# Changing a nanobody's loops against ribosomal protein uL23

The target is large ribosomal subunit protein uL23 from Trueperaceae: MNPHDILLRPVLSEKAVNIIGAGKYSFFVHPHANRSQVKTAVERVFNVDVTKINMQNVRSKEKRLGKYVGRTPKRKKAIVTLAEGQRIQQLEGLT

The starting nanobody, numbered sequentially along its chain: EVQLVESGGGLVQAGGSLRLSCVASGITISDRLLAWYRQPPGNERDWVATIVGDSTKYADSVKGRFTVSRDNAKNTLYLQMNSLEPEDTATYYCWDFILNIWGQGTLVTVSS

Folding the sequences together gives this model.
């Protein structure tokens, strides 16, 4: 699985944006991605050094539409911490 | 190979309008985060607008004048620029988040 299949999109919630100042960037990633794959993908795509990664599975939620019940898709988030002084400036402008 | 190719730039008088295009190849642009940036002469590249899904955001300097959109059938990102001002003069670039790639840019010159 190449790096470009790992990163899906940045997480742009208020909480995720607020921690950018602390060098922490949040991404939705492929559900099967592991910590090492995410580290490699971010480092290669943005030419940065990742010092820490926190992974979390985003819970699939039950969704009701009349008598039919479905679920939201599974998602996985990664919060990456960059080395001191490194930034992904493109993501800072998106707020 | 993935490419973004901007077009539609040119010379326009203040108050005029232009529509920029960014044609993508090698990727499907639906559901992707795409953005427009611009680089005024002698300055750094500045963010202009972002689109992800149906959500759009704009820099304060262009809000109300510029509209970002996409046509998934043509695999093309657009920037409609209205009420152009001389300070909008710049090379305009489209950007793809996943690949962190840029197009070659298209020059917009706004004369008074």
């Amino acid at each position: 699985m190449n790096p470009h299949d790992i990163l899906l999109r940045p997480v742009l919630s208020e909480k995720a944006v607020n921690i950018i100042g602390a060098g922490k960037y949040s991404f939705f990633v492929h559900p099967h991605a592991n910590r090492s794959q995410v580290k490699t993908a971010v480092e290669r795509v943005f030419n940065v050094d990742v010092t820490k990664i926190n992974m979390q599975n985003v819970r699939s939620k039950e969704k009701r539409l009349g008598k039919y019940v479905g679920r939201t898709p599974k998602r996985k988030k990664a919060i990456v911490t960059l080395a001191e002084g490194q930034r992904i400036q493109q993501l800072e402008g998106l707020t | 190979e993935v490419q973004l190719v901007e077009s539609g730039g040119g010379l326009v008088q203040a108050g005029g309008s232009l529509r920029l295009s960014c044609v993508a190849s090698g990727i499907t642009i639906s559901d992707r985060l795409l953005a427009w940036y611009r680089q005024p002469p002698g300055n750094e590249r500045d963010w202009v607008a972002t689109i992800v899904g149906d959500s759009t955001k704009y820099a304060d300097s262009v809000k109300g004048r510029f509209t970002v959109s996409r046509d998934n059938a043509k695999n093309t990102l657009y920037l409609q620029m209205n009420s152009l001002e001389p300070e909008d003069t710049a090379t305009y670039y489209c950007w793809d988040f996943i690949l962190n790639i840029w197009g070659q840019g298209t020059l917009v010159t706004v004369s008074s």

Every structure and binding outcome here is a computed prediction, and nothing has been measured.

## CDR3 and CDR2

The starting design, our baseline, cannot be placed reliably on the target, so its F97, in CDR3, has no known contacts. How does F97->I affect predicted binding? It weakens it. The mutant, which trades an aromatic ring for a branched side chain, cannot be placed either, so no contacts explain the drop.

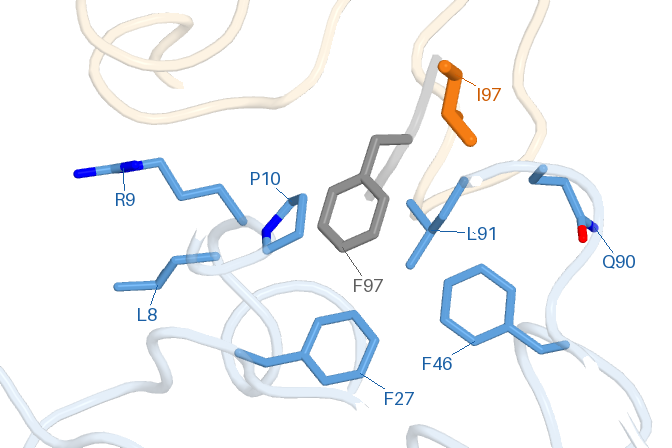
F97->I near the target's P10, F27 and F46, with the old side chain gray, the new one orange and target residues blue. Each close-up shows one of several predicted models, with close polar atoms joined by dashes; the text goes by what most predictions agree on, which may be fewer bonds.

The binder's W95, also in CDR3, likewise has no known partner. What is W95->I likely to do to binding? Likely diminish it. The pose stays uncertain, so blaming the loss of the broad ring is only a guess.

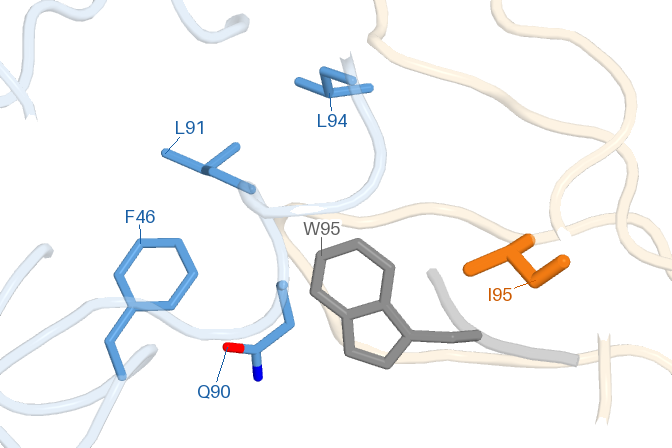
W95->I near the target's F46, Q90 and L91.

In CDR2, the baseline's V52 has no established contacts. Is V52->I predicted to raise affinity, lower it or leave it alone? It comes out about neutral, with the pose still unresolved. Isoleucine is just a slightly longer branched hydrophobe, which may be why. The baseline stays.

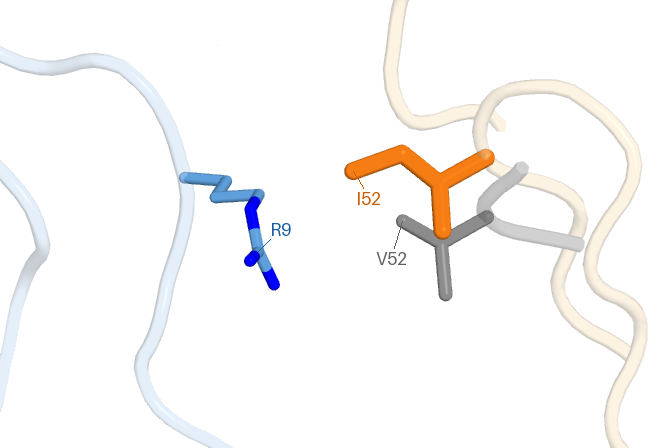
V52->I beside the target's R9.

What is the predicted impact of pairing T50->L in CDR2 with F97->I, both at positions without known partners? Binding weakens, and no dependable pose appears. F97->I is already unfavorable alone, so this says little about T50->L.

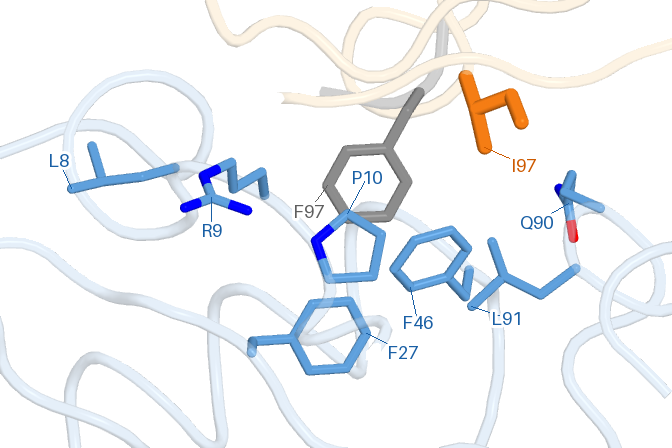
The F97->I change of this pair, near the target's P10, F27 and F46.

## CDR1 and CDR3

What are A35->I in CDR1 and W95->F in CDR3 likely to do together, with neither old residue's contacts known? Likely diminish binding. One side chain grows while the other shrinks, and without a trustworthy complex neither can be blamed.

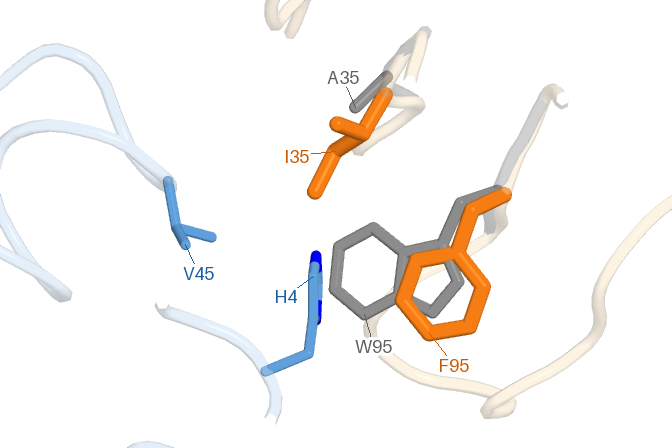
W95->F and A35->I with the target's H4 and V45, the old binder laid onto the new pose.

The baseline's D31 in CDR1 and N100 in CDR3 are polar, with no partners yet identified. How does the mutant with D31->W and N100->V classify? As affinity-reducing, by prediction. The added hydrophobic surface does not settle the pose, and the two effects cannot be separated.

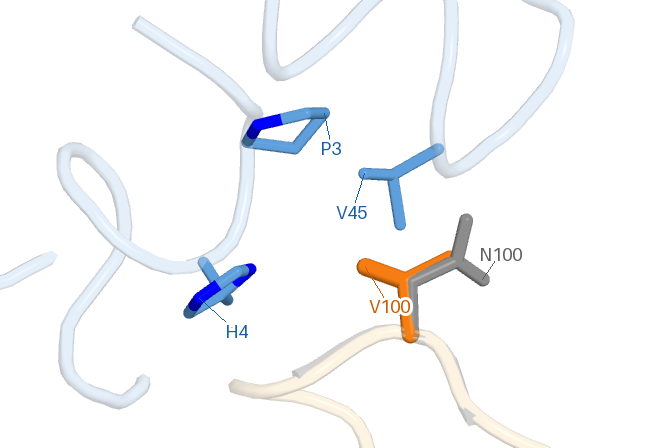
N100->V near the target's P3, H4 and V45, the old binder laid onto the new pose.

How does L33->P, at another CDR1 position with unknown contacts, affect predicted binding? It weakens it, and the pose remains unclear. Proline restricts the backbone and removes a hydrogen bond donor, either of which might matter.

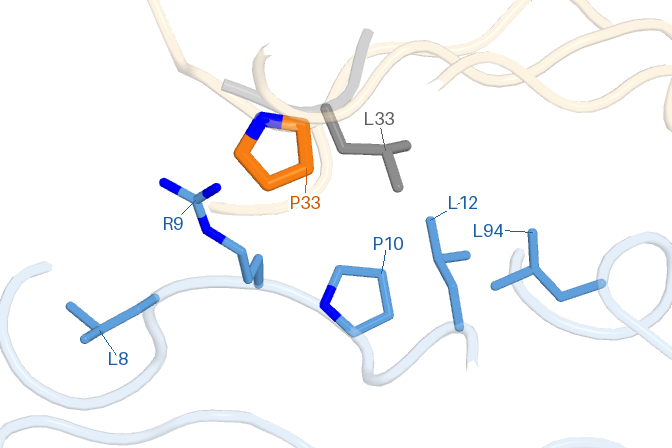
L33->P near the target's L8, R9 and P10.

What is N100->A alone likely to do, with the binder's N100 still lacking a known partner? Likely diminish binding. The amide may be useful, but this mutant has no reliable contacts to show how.

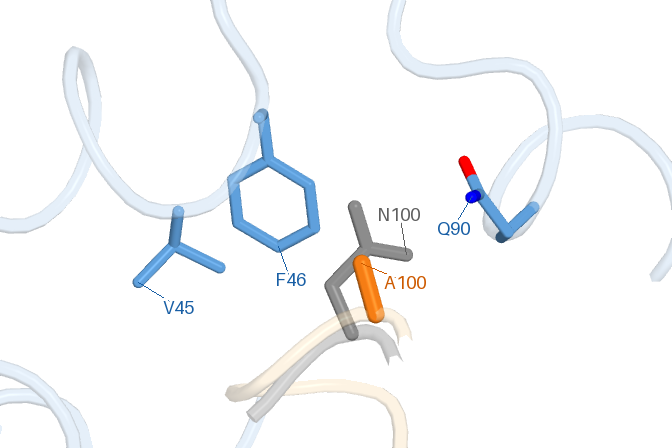
N100->A near the target's V45, F46 and Q90.

## Around the target's R9 and P10

The baseline's V52 in CDR2 and L99 in CDR3 are hydrophobic, and neither has established contacts. Does combining V52->D with L99->S raise predicted affinity, lower it or do neither? It raises it, and a credible pose emerges. The binder's D52 lies against the target's R9 and forms a salt bridge with it, while S99 only grazes the target's H4 and V45. Charge pairing is a plausible reason, though this mutant cannot divide the credit. Both changes enter the baseline.

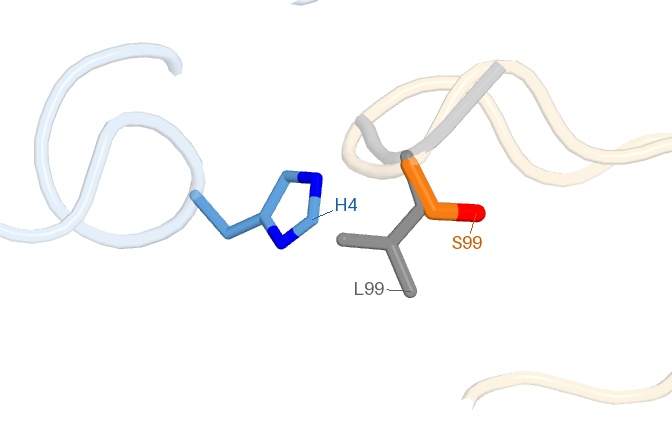
L99->S beside the target's H4.

The binder's L33 now rests on the target's P10, and F97 sits among the target's L8, R9, P10, F27, F46 and L91. What is the predicted impact of L33->V with F97->M? Binding weakens, and the pose becomes unreliable. A shorter side chain at 33 or a more flexible one at 97 could fit this largely hydrophobic patch less well.

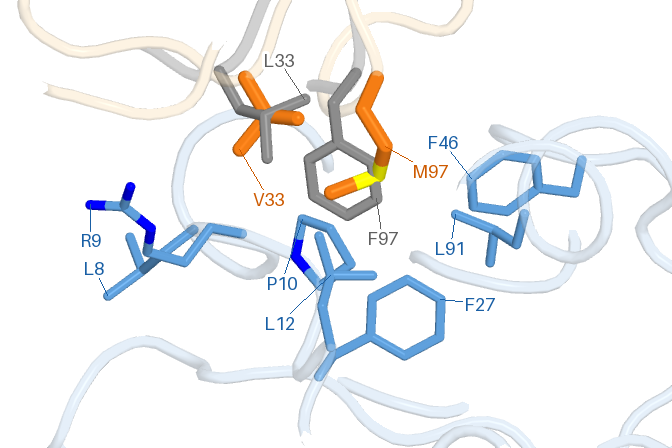
F97->M and L33->V near the target's P10, F27 and F46.

What is L33->H likely to do, given L33's contact with the target's P10? Likely enhance binding. H33 still lies on P10, while the binder's W47 loses touch with the target's G93. A flat ring may sit well against proline, but the contacts do not really explain the gain. H33 joins the baseline.

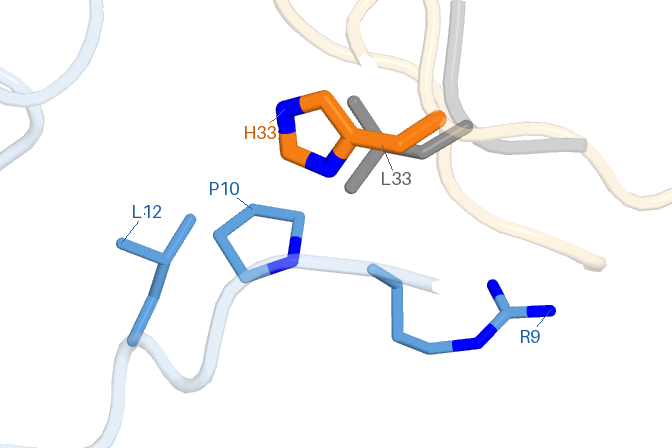
L33->H near the target's R9, P10 and L12.

The binder's F97 still occupies the patch around the target's P10, F27, F46 and L91. How does F97->Q classify? As strongly affinity-reducing in the prediction, with no dependable pose left. A polar amide is probably a poor partner for those oily side chains.

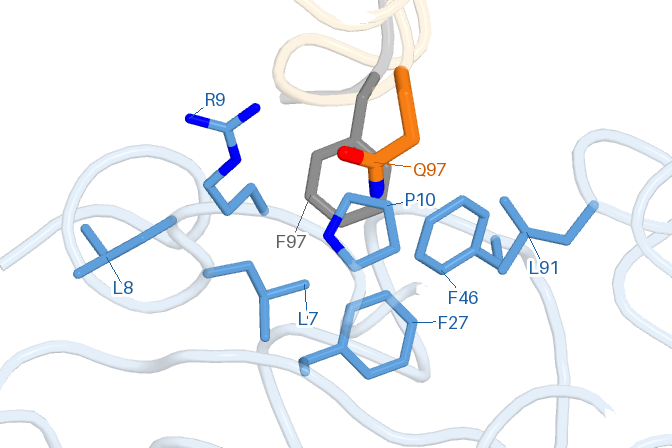
F97->Q near the target's P10, F27, F46 and L91.

## From the target's Q90 to its N-terminal helix

The binder's W95 leans on the target's Q90. How does W95->D affect predicted binding? It weakens it sharply, and the binder can no longer be placed with confidence. Since isoleucine also fares worse here, the loss of the large ring probably matters, and the added charge may compound it.

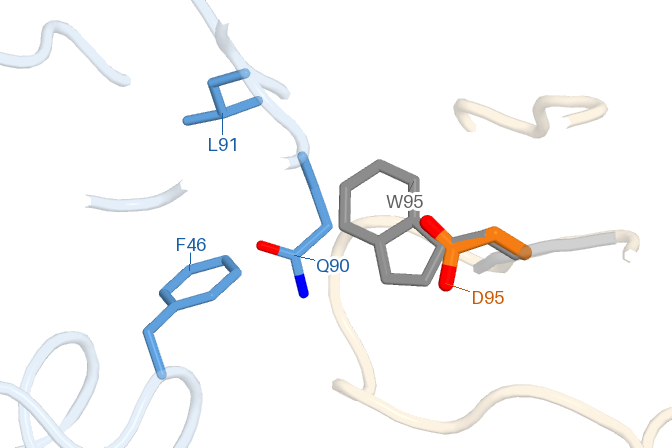
W95->D near the target's F46, Q90 and L91, the mutant laid onto the earlier design's pose.

The binder's D52 holds its salt bridge with the target's R9. What is D52->L likely to do to binding? Likely diminish it greatly, and the pose becomes uncertain. Leucine is similar in size but cannot pair with arginine's charge. Because S99 stays in place, this isolates the value of the aspartate.

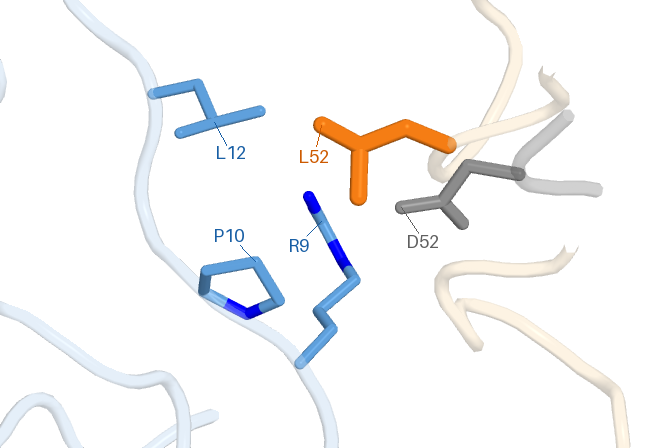
D52->L near the target's R9, P10 and L12.

Is F97->L, replacing the ring that touches the target's L8, R9, P10, F27, F46 and L91, predicted to help, hurt or do neither? It is about neutral, although the pose shifts. L97 meets the target's P10, L91 and L94, and its backbone hydrogen bonds to Q90. The binder's T28, R32 and I98 gain contacts at the target's D5 and L7, while its H33, Y37 and W47 lose theirs at P10, Q90 and L94.

Those gains and losses may cancel. Hydrophobicity alone seems insufficient, since isoleucine does worse in the starting design, so shape probably counts too. The baseline keeps F97.

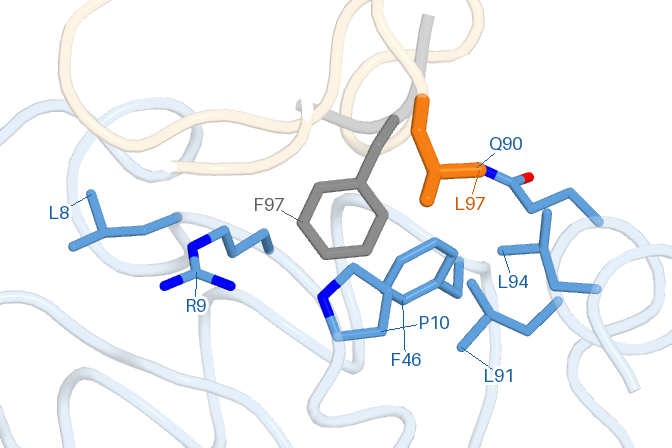
F97->L near the target's P10, Q90, L91 and L94.

The binder's D52 pairs with the target's R9, and its I98 in CDR3 presses on the target's H4 and L8. What is the predicted impact of D52->V with I98->L? Binding weakens sharply, and the pose is no longer trustworthy. Losing the salt bridge could be enough, as D52->L suggests, which leaves the effect of I98->L unknown.

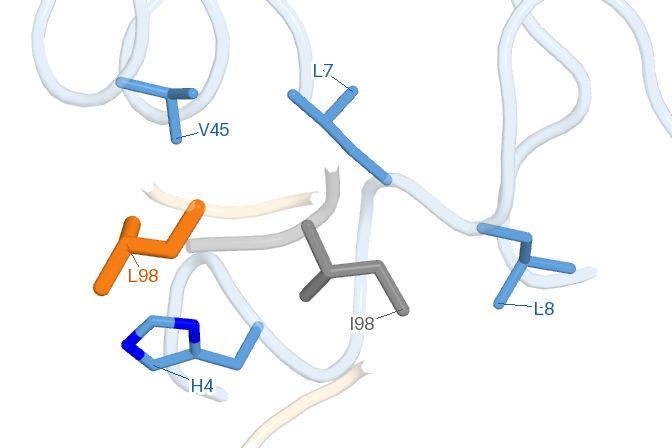
I98->L near the target's H4, L7, L8 and V45.

What is I98->G likely to do, removing the side chain that touches the target's H4 and L8? Likely enhance binding greatly. G98 only brushes the target's H4, L7, L8 and V45, and the binder shifts. Its V2 and I27 now lie against the target's H4, and its G26 backbone hydrogen bonds to the target's N2. It gives up hydrogen bonds from D31 to the target's R9 and from Y37 to Q90, along with W47's contact with L94.

Removing bulk, or freeing the backbone, may let CDR1 and the framework settle against the target's N-terminal end. G98 is carried forward.

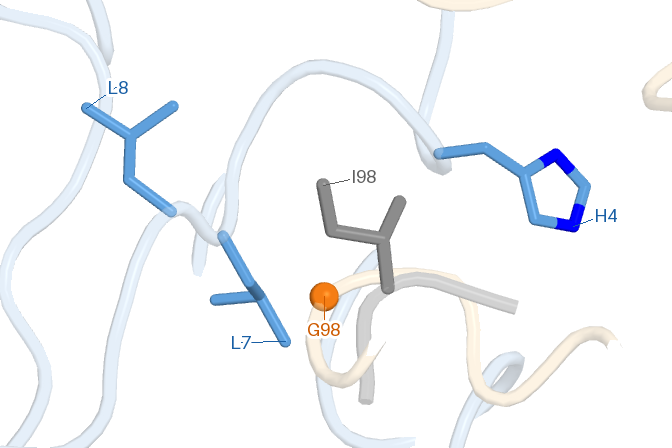
I98->G near the target's H4, L7 and L8.

## What uL23 wants from a binder

The best design overall carries L33->H, V52->D, I98->G and L99->S. It is predicted to bind far better than the start, with a confidently modelled interface.

Its sequence: EVQLVESGGGLVQAGGSLRLSCVASGITISDRHLAWYRQPPGNERDWVATIDGDSTKYADSVKGRFTVSRDNAKNTLYLQMNSLEPEDTATYYCWDFGSNIWGQGTLVTVSS

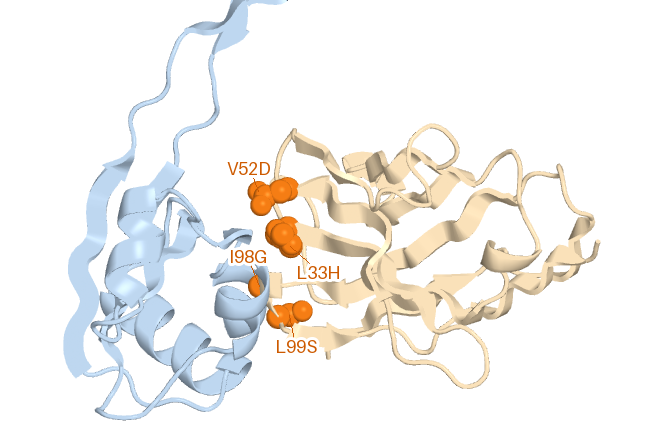
The whole final complex, target pale blue and binder pale orange, with side chains that differ from the start as orange spheres.

The predictions favor a well-fitting hydrophobic side chain at binder position 97, where phenylalanine covers the target's R9, P10, F27, F46, L91 and L94. Leucine does about as well in the one baseline where it is tried. They also favor aspartate at 52 to pair with the target's R9, tryptophan at 95 against its Q90, and histidine at 33, which lies on its P10 and makes a backbone hydrogen bond with its L8.

At 98 the predictions favor glycine, apparently leaving room for the binder's V2 and I27 to meet the target's H4. The modelled interface also relies on salt bridges from the binder's D31 to the target's R9 and R75, and from its R32 to the target's D5, though no mutant tests these alone. The binder's N100 rests on the target's F46 and Q90. Its S99 touches the target's H4, but its own contribution is never isolated.

The predictions argue against a hydrophobe at 52, glutamine or isoleucine at 97, aspartate or isoleucine at 95, proline at 33, alanine at 100 and a return to bulky isoleucine at 98.